# Fitting a helical minibinder to a YlbF family regulator

The target is a YlbF family regulator from Bacillota, possibly a single domain of it.

Target sequence: MIESSIEELFNSINNSNEYKEYKLIVNTLESNKEVIDLIEEIKKLQKEAVNLEYKNDDRYLELDKLIKEKEKILNNNKDYQEYLSKLKDFNNTLLASSSLIEDYVTDKVSI

Starting design, a 63-residue minibinder: MKEELEKEFDELGSQFEAYEEYGEENPDDERAKSKAEIAEFLGFLLRKEAAELIKEVEEKENA

Structure prediction before any mutation:
């Protein structure tokens, strides 16, 4: 009963323009070497900065500065900008869907 | 009511986990992979909503 409704919701989300556009821009990003390399560099620096900060090693401040410089470059990339926009649209669809599930549960419990 | 809410959200969580597991077991099935990804995203949001709702119900019942 609820399983059928969940399947219909997942099919609706899977077929939505928001999800399709999100998947398309993700594929574009995966082909953009400049963006992918930059993201990987930022992830590596963030991991090291967290480790240094945990050890109270002030060198994390130098990494944080470098991370911010790389994030500025990333945020100016048009493919990355589109990715963030489509992710926001998709996230809004997910929030609306989650709200519908919550409404269903609260209605069921209140009765 | 708190217990009933916890039960319903636990059942939903189990269904979402089943979708996630099915996608892992069928990596060549693009629709199964898409549904698993959707289940992961919604499962995360649903757990946050469930925690907030249960807290609100507890506060209401204690007031």
């Amino acid at each position: 009963m609820i399983e059928s409704s969940i399947e219909e919701l997942f099919n609706s989300i899977n077929n939505s323009n928001e999800y399709k556009e999100y998947k398309l821009i993700v594929n574009t990003l995966e082909s953009n070497k400049e963006v992918i390399d930059l993201i990987e560099e930022i992830k590596k620096l963030q991991k090291e900065a967290v480790n240094l900060e945990y050890k109270n090693d002030d060198r994390y401040l130098e990494l944080d500065k470098l991370i911010k410089e790389k994030e500025k470059i990333l945020n100016n990339n048009k493919d990355y900008q589109e990715y963030l926009s489509k992710l926001k649209d998709f996230n809004n669809t997910l929030l609306a869907s989650s709200s519908l599930i919550e409404d269903y549960v609260t209605d069921k419990v209140s009765i | 009511m708190k217990e009933e809410l916890e039960k319903e959200f636990d059942e939903l969580g189990s269904q979402f986990e089943a979708y996630e597991e099915y996608g892992e077991e069928n990596p060549d099935d693009e629709r199964a992979k898409s549904k698993a990804e959707i289940a992961e995203f919604l499962g995360f949001l649903l757990r946050k909503e469930a925690a907030e709702l249960i807290k609100e119900v507890e506060e209401k019942e204690n007031a």

The binder lays two helices against the target's helices. Helix 1 runs from the target's Val109 and Val105 toward Ile6 and Phe10. Helix 2 crosses from the target's Phe10 over Leu94 to Glu102.

All structures and outcomes here are computed, and none has been measured. Each variant is compared with the reference, the best design so far.

## The middle of helix 2

Problem: The binder's Ile38 nestles against the target's Phe10, Ile13, Asn14 and Tyr19. What does I38Y do to predicted affinity?

Solution: It lowers it, and the variant cannot be placed reliably. A tyrosine ring is probably too large for this enclosed spot.

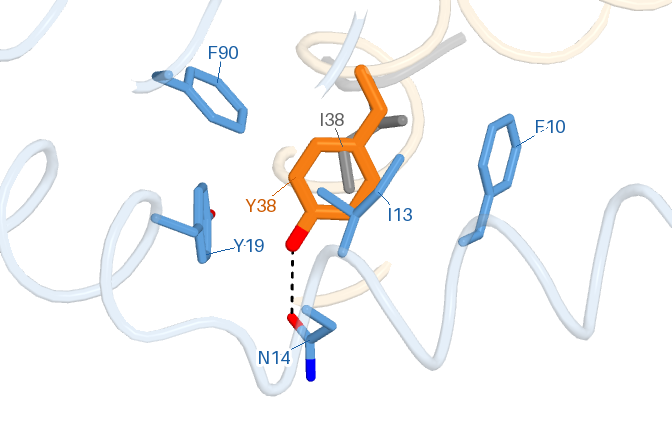
I38Y near the target's Phe10, Ile13, Asn14 and Tyr19, with the old side chain gray, the new one orange and target residues blue. Only one of the repeated predictions is pictured each time, with dashes for its possible hydrogen bonds; the discussion ignores those that don't recur across predictions.

Problem: The binder's Leu45 rests on the target's Leu94 and Leu95. How would you characterise the impact of L45H on the bound state?

Solution: The modelled bound state is about as stable, and the reference stays. The variant's placement is uncertain, so this is weak evidence that histidine suits the greasy patch.

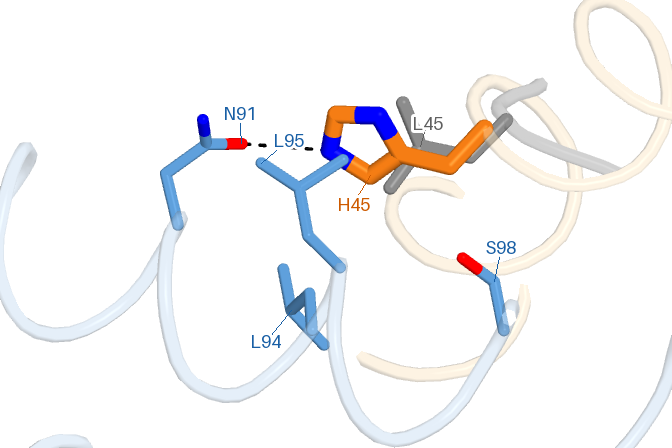
L45H beside the target's Leu94 and Leu95.

Problem: The binder's Ala39 touches the target's Phe10. Describe the change in predicted affinity resulting from A39S.

Solution: Predicted affinity holds steady, and alanine stays. Serine keeps the contact, presumably because it is nearly as small. Elsewhere, some packing is gained while hydrogen bonds to the target's Glu7 and Asn11 are lost.

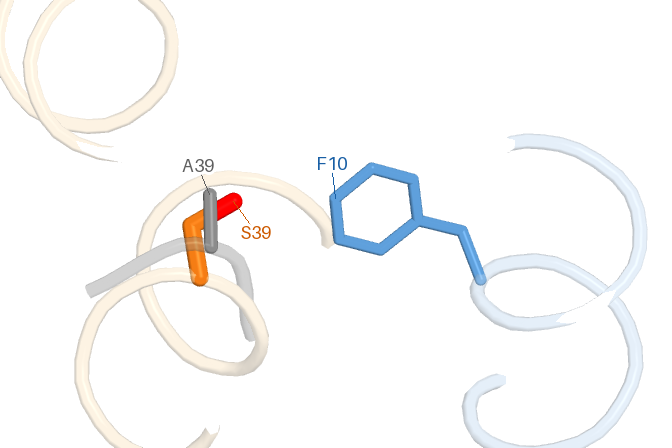
A39S beside the target's Phe10.

## Around the target's Ser98 to Glu102

Problem: The binder's Glu49 hydrogen-bonds to the target's Ser98 and lies near the similarly charged Glu102. Does E49Y make this a weaker binder?

Solution: Yes, it is predicted to be weaker, with no dependable placement. Removing the negative charge is not enough, perhaps because the rigid ring fits poorly.

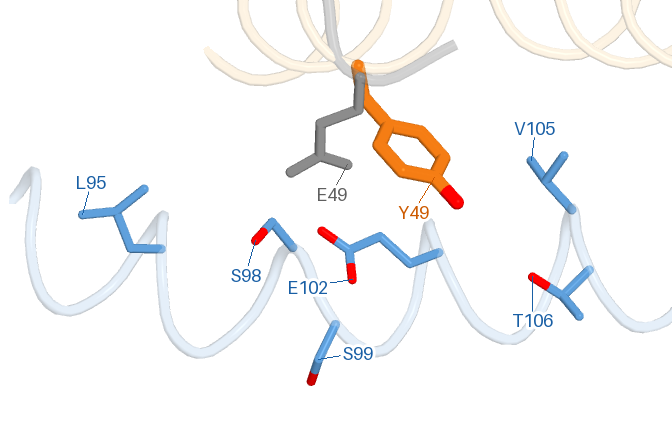
E49Y near the target's Ser98 and Glu102.

Problem: What does E49R, replacing that same glutamate beside the target's Ser98 and Glu102, do to predicted affinity?

Solution: It raises it greatly, and this variant becomes the reference. Arg49 lies against the target's Glu102 and forms a salt bridge with it. Turning repulsion into attraction probably helps, and arginine's long, flexible chain suits the reach.

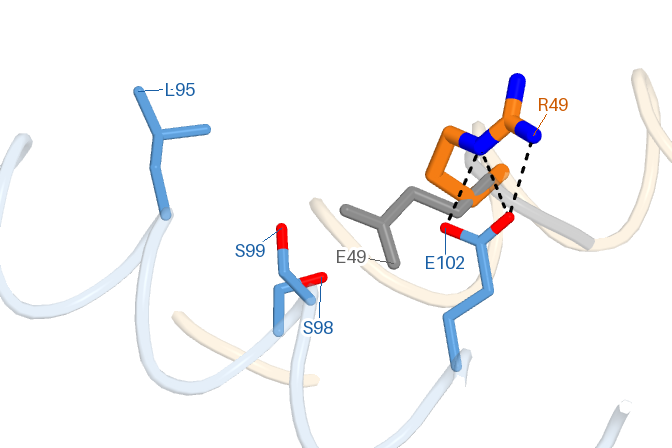
E49R near the target's Ser98 and Glu102.

Problem: The binder's Leu46 contacts the target's Ser98 and Ile101, while Arg49 pairs with Glu102. How does L46G+R49H affect the bound state?

Solution: The modelled bound state is strongly destabilised, and its geometry is uncertain. Glycine removes packing and tends to loosen helices, while histidine is shorter than arginine and mostly uncharged. Either could be responsible.

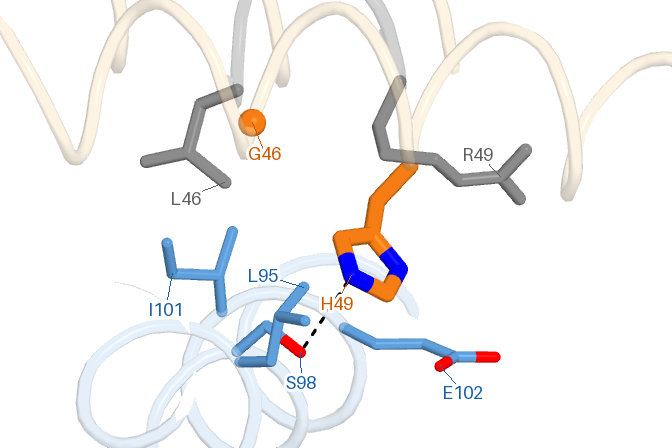
L46G+R49H near the target's Ser98, Ile101 and Glu102.

Problem: The binder's Leu12 touches the target's Ile2 and Ile101, and Arg49 bridges to Glu102. Describe the change in predicted affinity resulting from L12M+R49K.

Solution: Predicted affinity falls sharply, and no trustworthy arrangement emerges. Methionine is still hydrophobic and lysine still positive, so shape may matter, but their effects cannot be separated.

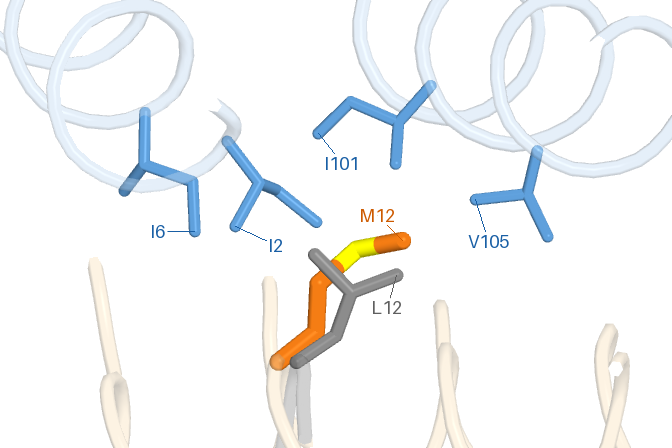
L12M near the target's Ile2 and Ile101.

## Aromatic contacts across the interface

Problem: The binder's Phe16 sits against the target's Ile6 and Phe10. Does F16W make this a weaker binder?

Solution: Yes, much weaker by prediction, and the variant cannot be positioned with confidence. Tryptophan's larger double ring probably crowds a space that phenylalanine fills.

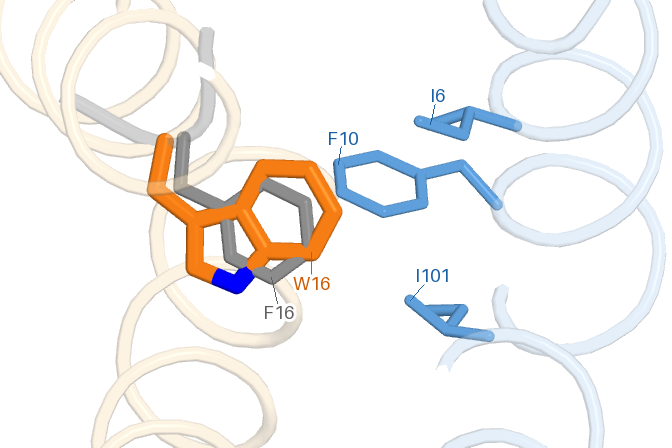
F16W near the target's Ile6 and Phe10.

Problem: The binder's Glu37 leans on the target's Tyr19 and hydrogen-bonds to it. What does E37Y do to predicted affinity?

Solution: It lowers it. Tyr37 keeps the contact but loses the hydrogen bond, suggesting that a carboxylate better suits the target's hydroxyl. The binder's Ser34 gains a bond to that tyrosine, while Leu42 loses the target's Ser97 and Ser98, so the cause may be wider.

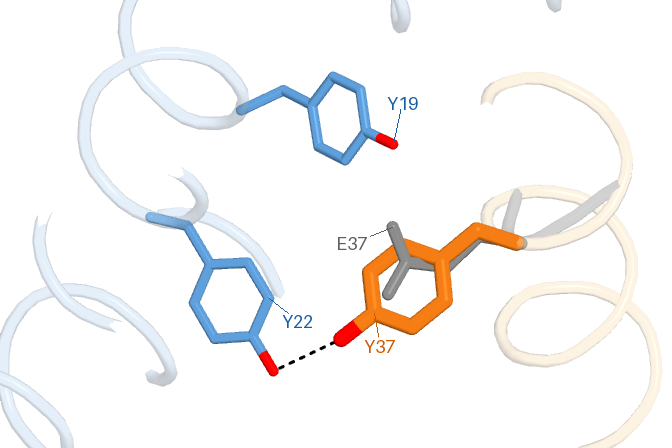
E37Y beside the target's Tyr19 and Tyr22.

Problem: The binder's Phe9 meets the target's Val105, and Phe41 meets Phe90 and Leu94. How would you characterise the impact of F9Y+F41M on the bound state?

Solution: The modelled bound state is stabilised, and both replacements join Arg49 in the reference. Each new side chain keeps its predecessor's partners, so the contacts do not explain the gain. Flexible methionine may settle more easily, but neither replacement can be credited alone.

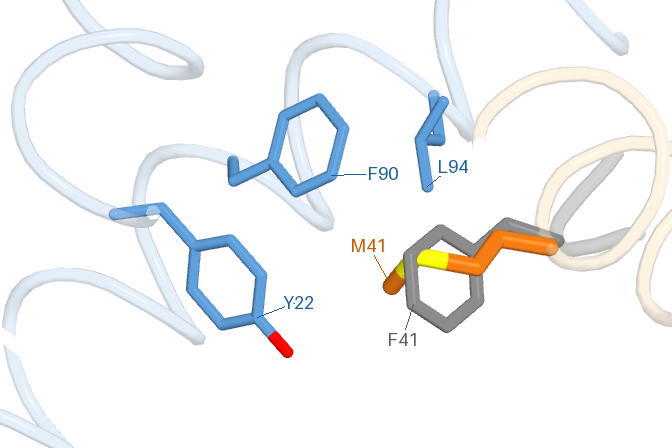
F41M near the target's Phe90 and Leu94.

## The edges of the interface

Problem: The binder's Leu5 touches the target's Val109 and Ile111, while Glu8 touches Val105 and forms a salt bridge with Lys108. Describe the change in predicted affinity resulting from L5N+E8D.

Solution: Predicted affinity falls steeply, leaving the placement unresolved. Asparagine puts a polar group against a hydrophobic patch, and aspartate shortens the reach toward the lysine. Both may contribute.

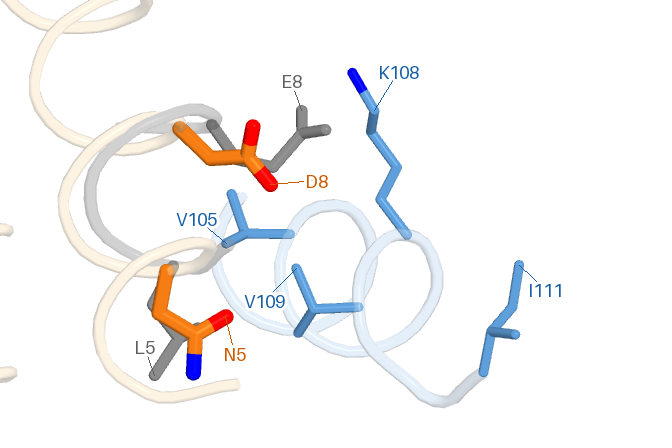
L5N+E8D near the target's Val105, Lys108, Val109 and Ile111.

Problem: The binder's Arg31 hydrogen-bonds to the target's Asn11, and Arg49 pairs with Glu102. Does R31D+R49D make this a weaker binder?

Solution: No, predicted binding is about unchanged, and both arginines stay. Asp31 hydrogen-bonds to the target's Asn14 and Asp49 to Ser98, though Asp49 lies near Glu102's negative charge. These bonds and some added packing may compensate, so the salt bridge appears dispensable in this combination.

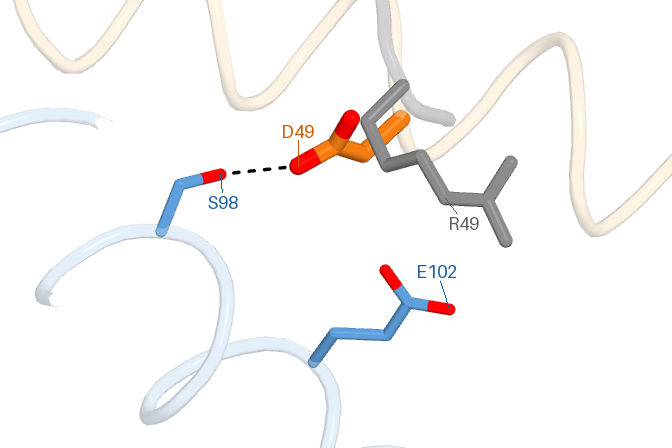
R49D near the target's Ser98 and Glu102.

Problem: The binder's Glu4 rests on the target's Val109, and Leu53 on Glu102. What does E4K+L53V do to predicted affinity?

Solution: It lowers it greatly. Lys4 still touches the target's Val109, Val53 only grazes Glu102, and the binder's Glu8 loses Val105. These modest shifts do not account for so large a drop.

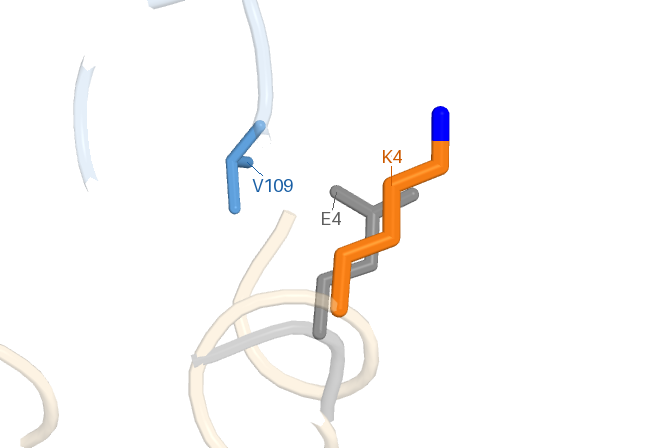
E4K beside the target's Val109.

## Around the target's first helix

Problem: The binder's Tyr19 contacts the target's Ile6 and Phe10 and hydrogen-bonds to Glu7, while Arg49 pairs with Glu102. How does Y19R+R49D affect the bound state?

Solution: The modelled bound state is destabilised. Arg19 forms a salt bridge with the target's Glu7 and keeps Phe10 but loses Ile6. Asp49 again bonds to Ser98 near Glu102. Since R49D is tolerated alongside R31D, the lost tyrosine ring is a plausible cause, although R31D could have masked a cost.

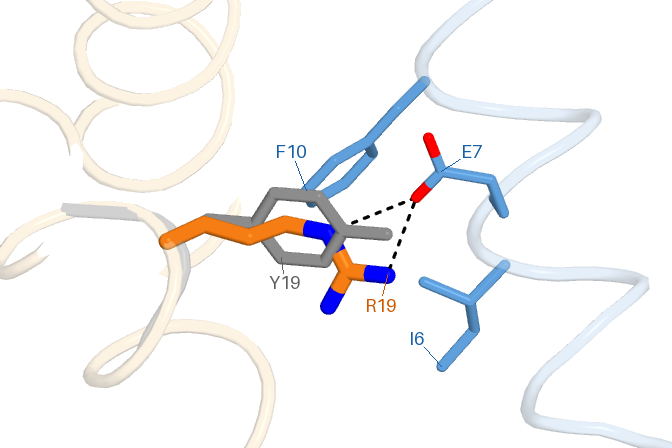
Y19R near the target's Ile6, Glu7 and Phe10.

Problem: The binder's Glu8 meets the target's Val105 and Lys108, and Phe16 meets Ile6 and Phe10. Describe the change in predicted affinity resulting from E8D+F16N.

Solution: Predicted affinity falls a long way, with no reliable model of the complex. Asparagine probably leaves the hydrophobic patch poorly covered. E8D again accompanies a large loss, but is never tested alone.

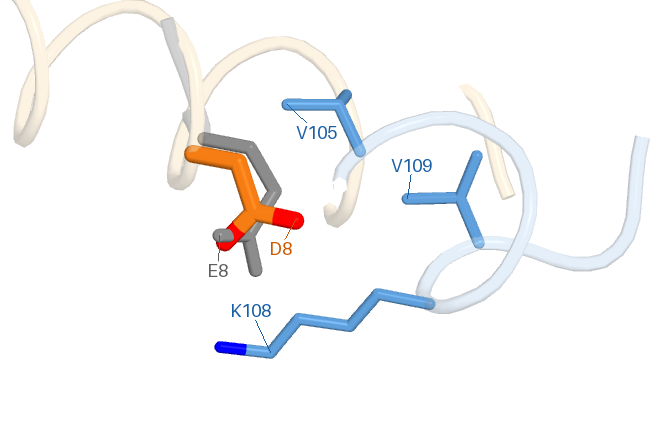
E8D near the target's Val105, Lys108 and Val109, with the variant laid onto the earlier design's pose.

Problem: The binder's Gln15 only brushes the target's Ile2, Glu3 and Ile6. Does Q15I make this a weaker binder?

Solution: No, it is predicted to be stronger and becomes the reference. Ile15 settles against the target's Glu3, probably along the nonpolar part of that residue. The binder's Leu12 gains contact with Ile101, and Leu53 trades Glu102 for Ile111, so the benefit may come from a better overall fit.

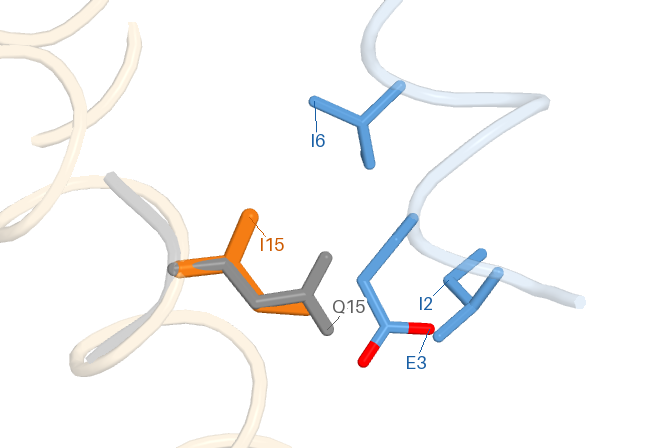
Q15I near the target's Ile2, Glu3 and Ile6.

## The complex as a whole

The best design carries F9Y+Q15I+F41M+E49R. Its interface is modelled with confidence, and its predicted binding is far better than that of the starting design.

Final sequence: MKEELEKEYDELGSIFEAYEEYGEENPDDERAKSKAEIAEMLGFLLRKRAAELIKEVEEKENA

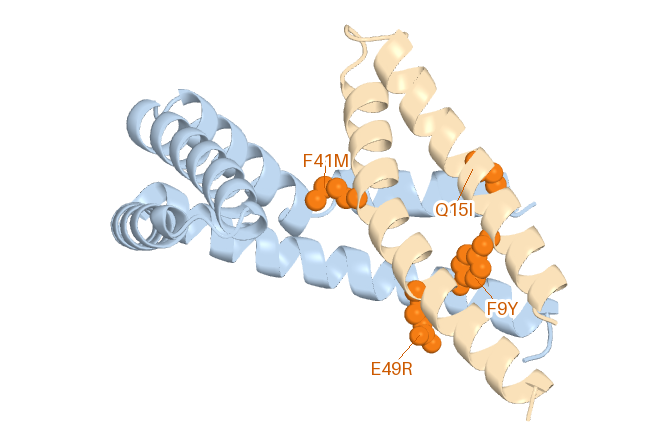
The whole final complex, with the target pale blue, the binder pale orange and side chains that differ from the start as orange spheres.

## What this target wants from a binder

The predictions favor closely fitted hydrophobic side chains around the target's Ile6, Phe10 and Ile13: the binder's Phe16 and Ile38, with alanine or serine at 39. The binder's Leu5, Tyr9, Leu12, Met41, Leu42, Leu45 and Leu46 cover the stretch from the target's Phe90 to Ile111, though most of these are not tested alone. Isoleucine is favored over glutamine at binder position 15.

Among polar contacts, the clearest predicted gain comes from the binder's Arg49 facing the target's Glu102, although aspartate is tolerated there together with Asp31. The favored design also keeps Glu8 by the target's Lys108, Tyr19 and Lys35 by its Glu7, and Glu37 by its Tyr19.

The predictions argue against tryptophan at binder position 16 and tyrosine at 37, 38 or 49. Paired replacements also suggest, less certainly, avoiding small or polar substitutes at 5, 16 and 46, and shorter side chains at 8 and 53.